# Reshaping a minibinder against limonene-1,2-epoxide hydrolase

The target, limonene-1,2-epoxide hydrolase from Actinomycetota: MASASDNEQLVRDMLSAWERRDSRFILEHLTEDAVYHAVPLRPVIGKAALTPWVTSFEDVAPGRLEVRNQVAGGDVVMNERTDHITIEGTEVSLAICAVFEIEEGRIRAWREYFDLAGLRASLP

The starting design, a 63-residue minibinder: EMTERQRELRERILELVEKLRKKGNVGMAAFMSSVMEDDDMTEDELVFILIILLIAYDSAQSQ

Folding the sequences together gives this model.
């Protein structure tokens, strides 16, 4: 019974859960075969592989995940956001375009597109 | 075969992992130690790991 409006809210709730470091909520809303893909890198396939990844952030400051635009259609949600993070004492703004594929109230695919080369240029 | 740049990134990553462990961020340190067992990572993957560790280290410094 999930609608595009329900799917939009799920994505907002997932981002809010990241900001709260609520790994239990995050993991509960991934399918068993979920794929996370930061597109410059290799994908992480399956909730089993994602579990240690997600939980490792429990002691890490999450930054602020500012959604600029979000649209949904069918089982797909897309957003444009700015992630405000601190690297070596400097606040950095990372622009991200993300695609979420949703299956019955759980995220099956989470792809993130961003400029890794720009981020790399900020490292010493 | 591992490039000089990849070797430099790996050394810096492993230094940060140990700093995190000493600061008590054992979850991230343990996870990234296991990730670094993969000898076949690209430079982009190593850069991304380094960035995550720098963010984690800043969090530990703020406490």
């Amino acid at each position: 019974m999930a609608s595009a409006s329900d799917n939009e809210q799920l994505v907002r709730d997932m981002l809010s859960a990241w900001e709260r470091r609520d790994s239990r909520f995050i993991l509960e809303h991934l399918t068993e075969d979920a794929v996370y893909h930061a597109v410059p890198l290799r994908p992480v396939i399956g909730k089993a592989a994602l579990t240690p990844w997600v939980t490792s952030f429990e002691d890490v400051a999450p930054g602020r995940l500012e959604v600029r635009n979000q649209v949904a259609g069918g089982d797909v949600v897309m957003n444009e956001r700015t992630d405000h993070i601190t690297i070596e004492g400097t606040e950095v703004s990372l622009a991200i375009c993300a695609v979420f594929e949703i299956e019955e109230g759980r995220i099956r695919a989470w792809r993130e597109y961003f400029d890794l080369a720009g981020l790399r240029a900020s490292l010493p | 075969e591992m490039t000089e740049r990849q070797r430099e990134l790996r050394e810096r990553i492993l230094e940060l992992v140990e700093k995190l462990r000493k600061k008590g961020n054992v979850g991230m340190a343990a996870f990234m130690s296991s990730v670094m067992e993969d000898d076949d990572m690209t430079e982009d993957e190593l850069v991304f790991i380094l960035i995550i560790l720098l963010i984690a280290y800043d969090s530990a410094q703020s406490q």

The target site combined hydrophobic side chains, including Leu41, Trp53, Phe57, Val60, Ile87 and Leu123, with charged ones such as Arg42, Glu88 and Arg120. The binder met it mainly through its second and third helices and the loop between them, and the starting design served as the first lead. All structures and binding effects here are presumably reasonable guesses by a structure prediction model, not measurements.

## 1. Phe48 to Tyr

Changing Phe48 to Tyr, in the binder's third helix, left predicted binding about the same. Both rings rested against the target's Leu41 and Phe114, so the added hydroxyl seemed to be tolerated without contributing much.

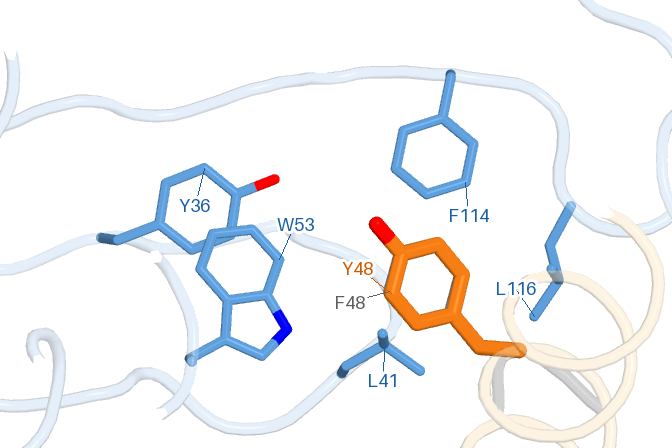
Phe48 to Tyr near the target's Leu41, Trp53 and Phe114, with the old side chain gray, the new one orange and target residues blue. Here and below, any dashes link polar atoms that lie close in one sampled model; the text counts only contacts that most of the models share.

## 2. Asp38 to Asn

The loop substitution Asp38 to Asn scored level with the current lead. The neutral amide gave up a salt bridge to the target's Arg42, but the binder's Asp40 formed one instead, which may have compensated. Farther away, binder Arg12 lost its bridge to target Glu88.

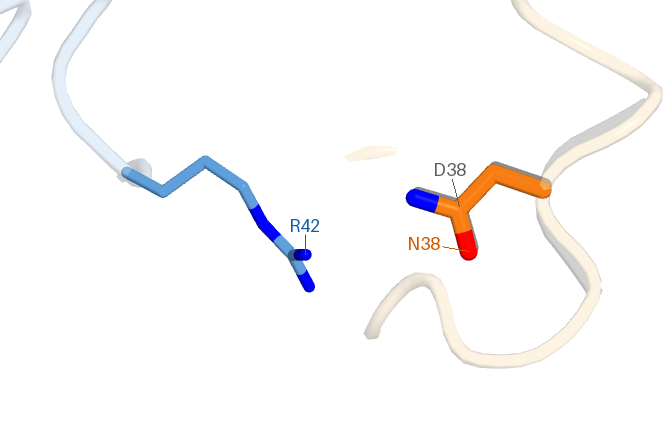
Asp38 to Asn beside the target's Arg42.

## 3. Asp44 to Asn and Glu45 to Asn

Together, Asp44 to Asn and Glu45 to Asn made a poorer predicted binder. These third-helix acids had paired with the target's Arg120 and Arg42, respectively, and Glu45 had also hydrogen-bonded to the Arg42 backbone. The asparagines kept only their contacts with target Leu116 and Leu41. Binder Asp40 again paired with Arg42, but apparently could not make up the loss; neither substitution could be blamed alone.

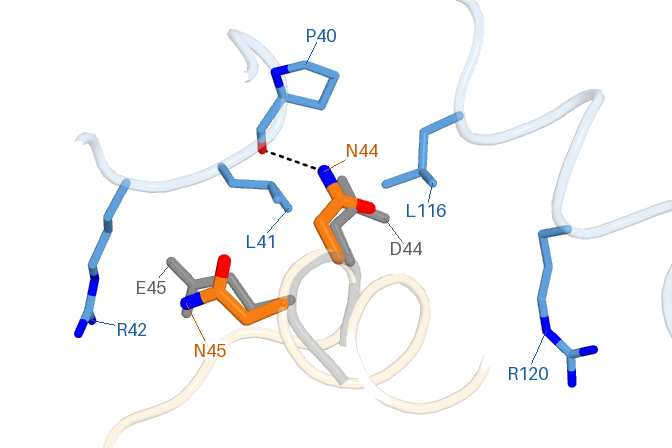
Asp44 to Asn and Glu45 to Asn with the target's Leu41, Arg42, Leu116 and Arg120.

## 4. Arg12 to Tyr

Predicted binding hardly moved when Arg12 went to Tyr in the first helix. Arginine had formed a salt bridge with the target's Glu88, whereas tyrosine found no lasting partner. That charge pair appeared dispensable, as solvent-exposed ones often are.

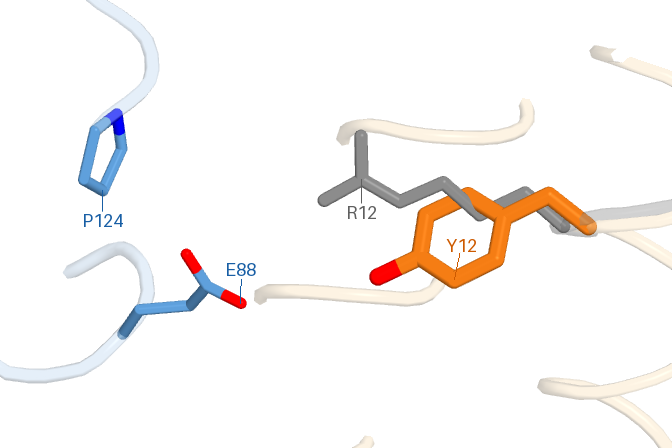
Arg12 to Tyr with the target's Glu88 and Pro124.

## 5. Ile52 to Ser and Asp58 to Met

With Ile52 to Ser and Asp58 to Met, both in the third helix, the design was expected to be a weaker binder. Ile52 had lain against the target's Trp53 and Phe57, while Asp58 had hydrogen-bonded to the backbone of target Glu88 and Gly89. Serine offers little hydrophobic surface, and methionine cannot replace a carboxylate's hydrogen bonds. Either could have mattered, but the variant could not be placed reliably on the target, leaving its contacts unknown.

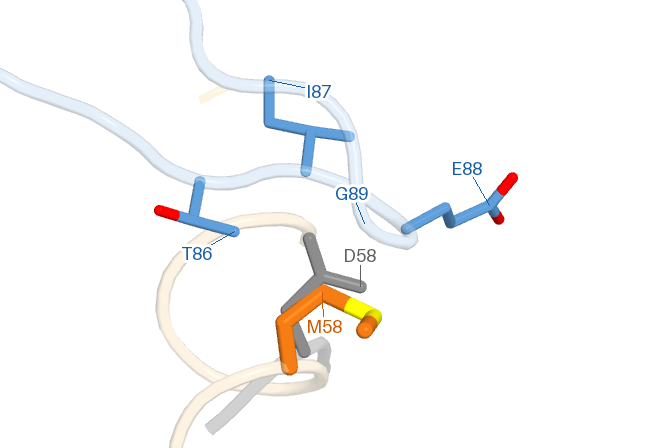
Asp58 to Met by the target's Thr86, Ile87, Glu88 and Gly89.

## 6. Leu50 to Phe and Ala56 to Gln

Leu50 to Phe combined with Ala56 to Gln was inferior by the score. In the current lead's third helix, Leu50 had no consistent target contact and Ala56 sat against the target's Val60. Both replacements added bulk, so crowding was plausible, but the modelled binding position was too uncertain to show it.

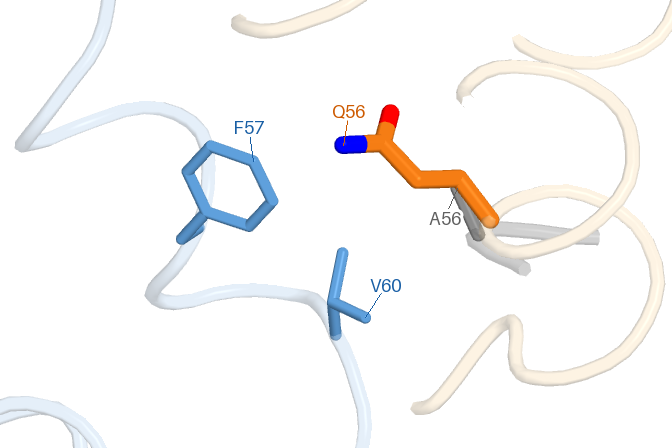
Ala56 to Gln near the target's Phe57 and Val60.

## 7. Phe31 to Ala

Trimming Phe31 to Ala in the second helix weakened predicted binding. The ring had covered the target's Pro52, Trp53 and Ser56, and a methyl group maintained none of those contacts. Binder Ala56 also came away from target Val60. The patch around Trp53 seemed to need a larger side chain.

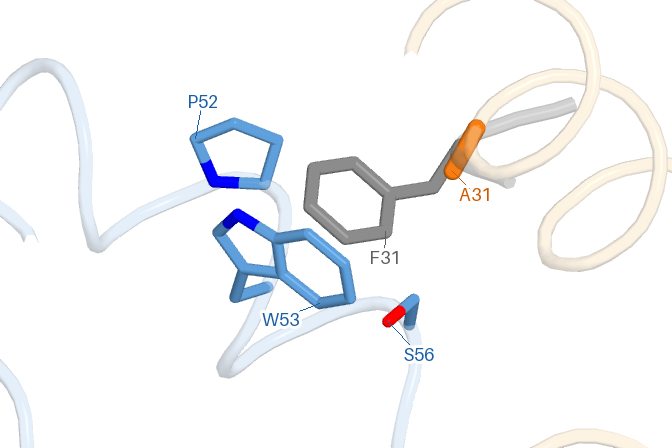
Phe31 to Ala opposite the target's Pro52, Trp53 and Ser56.

## 8. Phe48 to Met

Phe48 to Met gave a comparable predicted binder. The flexible methionine reached the target's Leu41 and Phe114 just as the ring had. Alongside the tyrosine result, this suggested that hydrophobic bulk sufficed here, aromatic or not.

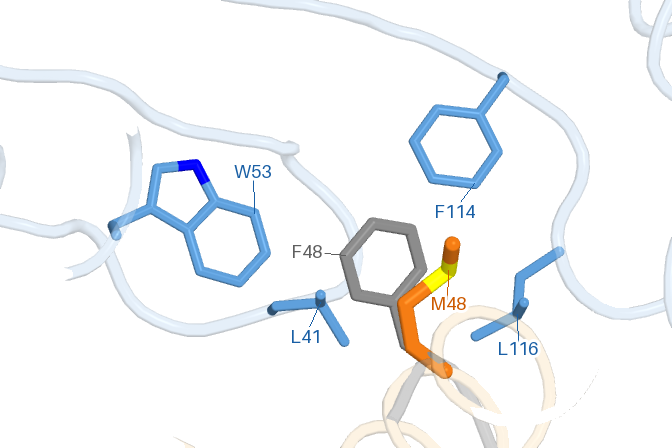
Phe48 to Met among the target's Leu41, Trp53, Phe114 and Leu116.

## 9. Asp38 to Ala

After Asp38 to Ala, the design was predicted to bind about as tightly as before. The salt bridge to the target's Arg42 vanished, and binder Asp40 stepped in once more. With Glu45 also nearby, the binder probably had more acids than this arginine required.

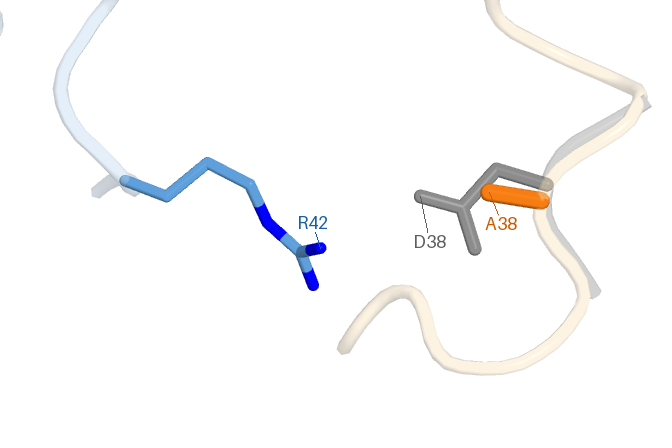
Asp38 to Ala next to the target's Arg42.

## 10. Ile55 to Asn and Ser59 to Ala

Ile55 to Asn and Ser59 to Ala, late in the third helix, produced a design predicted to bind more tightly, and it became the current lead. Ile55 had leaned on the target's Ile87. Asparagine instead touched target Val60 and Ala61 and hydrogen-bonded to the backbone of Ala61 and Thr86. Ala59 stayed against Ala61 but lost serine's hydrogen bond to it and the contact with Val60.

An amide can both donate and accept hydrogen bonds, which may suit this exposed backbone. Still, the substitutions were not tested separately, and other contacts shifted too: binder Ile51 reached target Ile87, for example, while Phe48 left target Phe114.

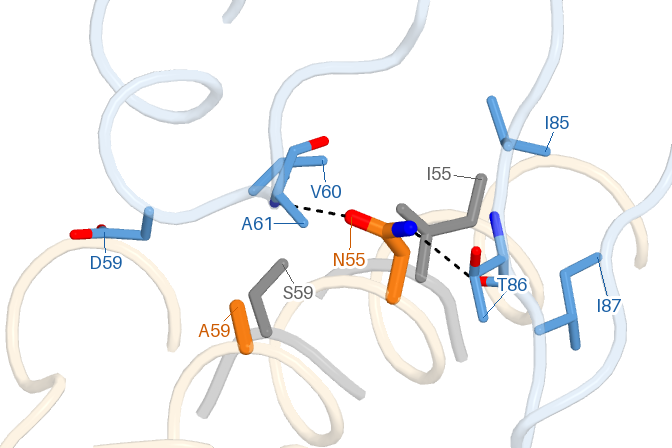
Ile55 to Asn and Ser59 to Ala with the target's Val60, Ala61, Thr86 and Ile87.

## 11. Phe31 to Val and Leu54 to Ile

Predicted binding was weaker with Phe31 to Val and Leu54 to Ile. Valine still met the target's Pro52, Trp53 and Ser56, though it had less surface to offer. In the third helix, Ile54 kept leucine's contact with target Glu88 but lost Ile87. Both new residues are beta-branched and less favorable in helices, so either could have contributed.

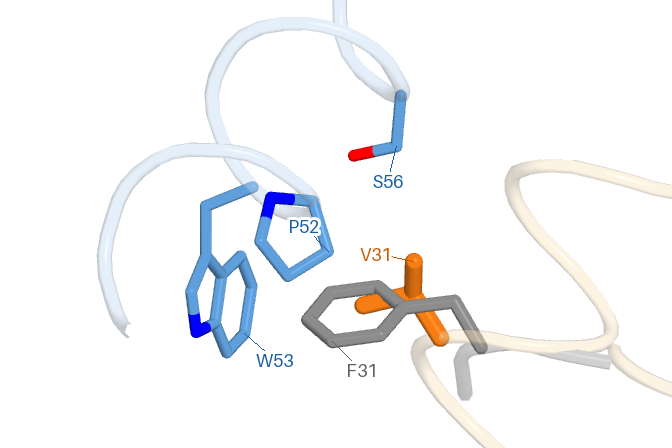
Phe31 to Val facing the target's Pro52, Trp53 and Ser56.

## 12. Ala56 to Ile

Ala56 to Ile yielded a poorer predicted binder. Alanine had only grazed the target's Asp59 and Val60; isoleucine pressed against both, while binder Leu50 lost touch with target Leu123. The extra bulk may have nudged the third helix out of position.

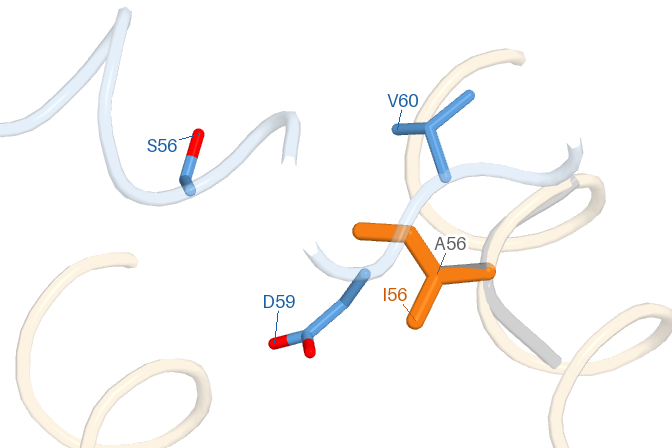
Ala56 to Ile near the target's Ser56, Asp59 and Val60.

## 13. Phe31 to Tyr

The Phe31 to Tyr variant was expected to be a stronger binder and took over as the current lead. Tyrosine covered the same target residues, Pro52, Trp53 and Ser56, so its own contacts did not explain the gain. Nearby, however, binder Asn25, Val26 and Gly27 formed hydrogen bonds with target Asp59, while Met32 and Val35 left target Trp53. The second helix may have settled into a more favorable position.

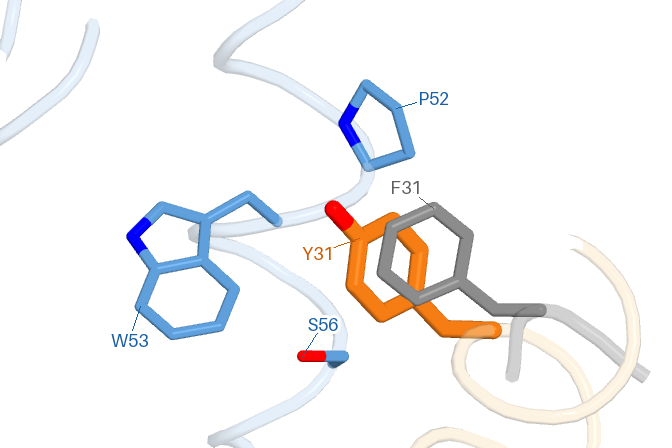
Phe31 to Tyr against the target's Pro52, Trp53 and Ser56.

## 14. Gly27 to Ser

Gly27 to Ser, near the start of the second helix, made no real difference to predicted binding. Serine preserved the backbone hydrogen bond to the target's Asp59 and added a contact with target Ser56. There seemed to be room for a side chain, though this small one brought no clear benefit.

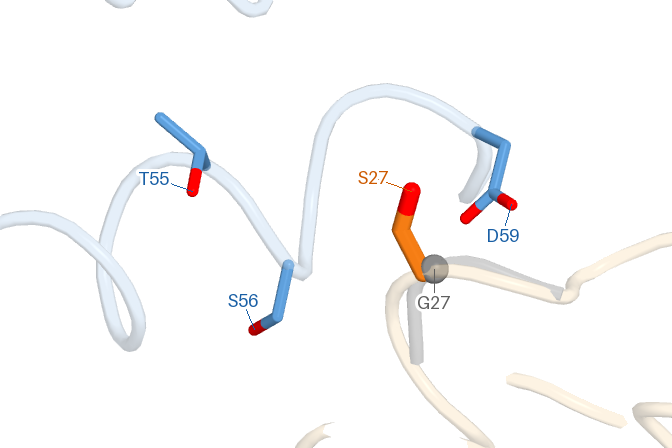
Gly27 to Ser by the target's Thr55, Ser56 and Asp59.

## 15. Asn25 to Gln and Glu45 to Asp

The pair Asn25 to Gln and Glu45 to Asp was on a par with the current lead by the score. In the loop before the second helix, Gln25 still hydrogen-bonded to the backbone of target Asp59, although binder Val26 and Gly27 lost their bonds to that residue. The shorter Asp45 gave up contact with target Leu41 and the hydrogen bond to the Arg42 backbone, but kept the salt bridge. Charge may have mattered more than length at position 45.

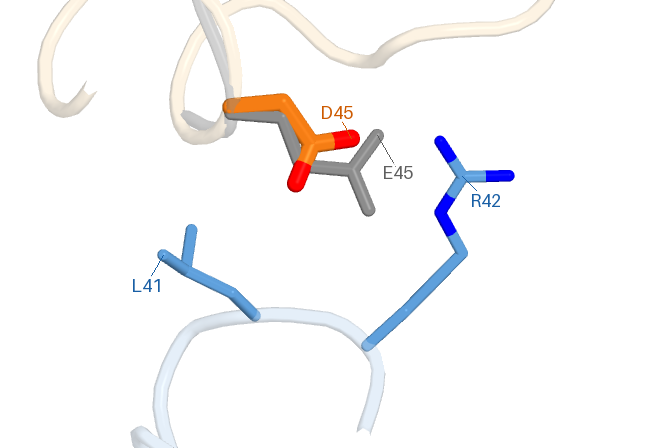
Glu45 to Asp with the target's Leu41 and Arg42.

## 16. Asn55 to Leu and Asp58 to His

With Asn55 to Leu and Asp58 to His, the design was predicted to bind far more weakly. Leucine kept asparagine's contact with the target's Ile85 but could not hydrogen-bond to the Thr86 backbone. Histidine only brushed the target loop where Asp58 had bonded to the backbone of Glu88 and Gly89. Binder Asn25 and Val26 also lost their bonds to target Asp59. Leaving backbone groups without polar partners was a likely cost, though each substitution's share was unknown.

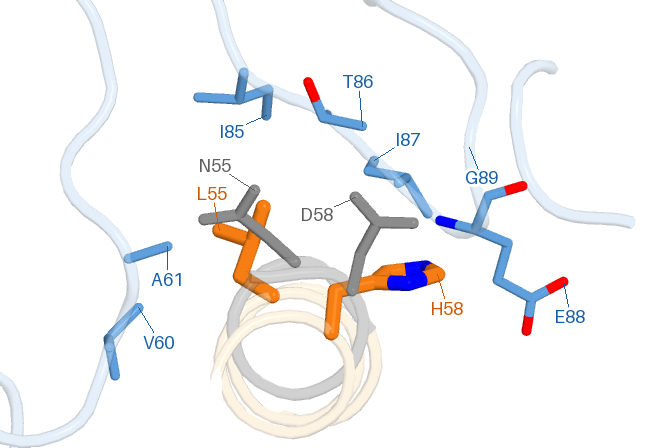
Asn55 to Leu and Asp58 to His along the target's Ile85, Thr86, Ile87, Glu88 and Gly89.

## 17. Ala56 to Met

Ala56 to Met gave a much poorer predicted binder. Methionine extended beyond the target's Val60 to Phe57, and binder Ile52 lost its own contact with that ring, as though displaced. Every larger residue tried at position 56 had appeared in an inferior design, suggesting that space there was tight.

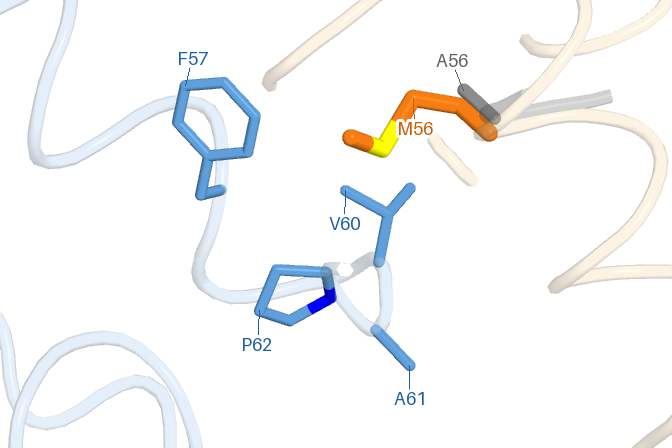
Ala56 to Met near the target's Phe57, Val60, Ala61 and Pro62.

## 18. Gly27 to Lys

Gly27 to Lys strengthened predicted binding and was carried forward. Lysine retained the backbone hydrogen bond to the target's Asp59, lay against target Ser56 and Asp59, and formed a salt bridge with target Glu58. Binder Met28 also gained a backbone-to-backbone hydrogen bond with Ser56. Since serine had made little difference, lysine's reach and positive charge probably suited this acidic stretch.

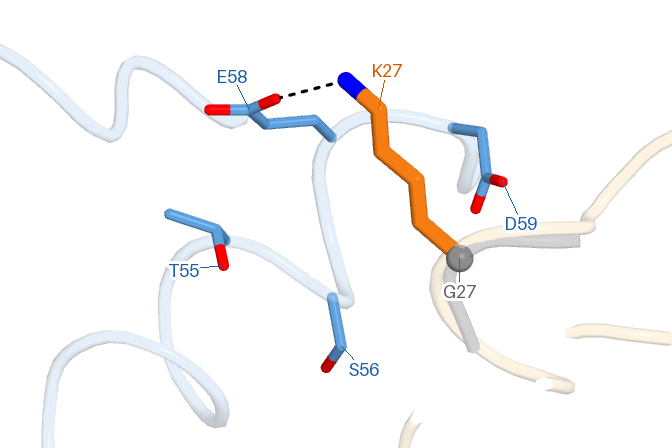
Gly27 to Lys with the target's Thr55, Ser56, Glu58 and Asp59.

## What this target wants from a binder

The best design carried Gly27 to Lys, Phe31 to Tyr, Ile55 to Asn and Ser59 to Ala. It was a far better predicted binder than the start, with a confidently modelled interface.

Its sequence: EMTERQRELRERILELVEKLRKKGNVKMAAYMSSVMEDDDMTEDELVFILIILLNAYDAAQSQ

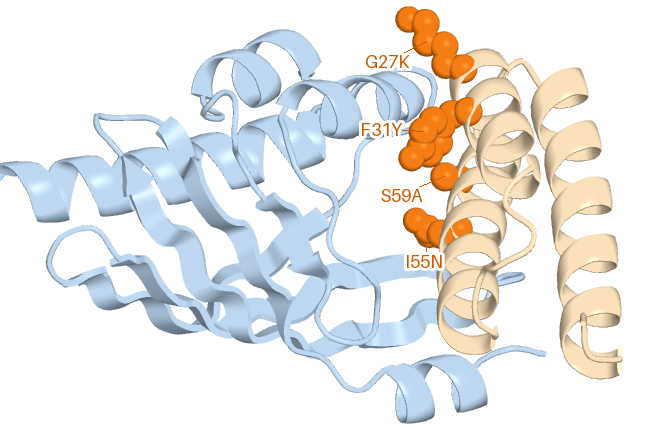
The whole final complex, with the target pale blue, the binder pale orange and side chains that differ from the start as orange spheres.

On the binder's second helix, the predictions favored a large aromatic at position 31, preferably tyrosine, over the target's Pro52 and Trp53, and a long, positive side chain at 27 near target Glu58. Met28 lay against target Phe57 and Val60, though it was never varied.

The third helix supplied a hydrophobic face through positions 48, 51, 52 and 54, with Phe, Tyr and Met all acceptable at 48. At one end, the predictions favored keeping acids at 44 and 45 for the target's Arg120 and Arg42. At the other, they favored short hydrogen-bonding side chains, Asn55 and Asp58, for the target backbone from Thr86 to Gly89. The evidence at both ends came from paired substitutions. Binder Arg12 and Asp38 were each replaceable.

The changes to avoid, by these predictions, were shrinking position 31, neutralizing 44 and 45 together, removing the hydrogen bonds of 55 and 58 together, and putting bulk in place of Ala56.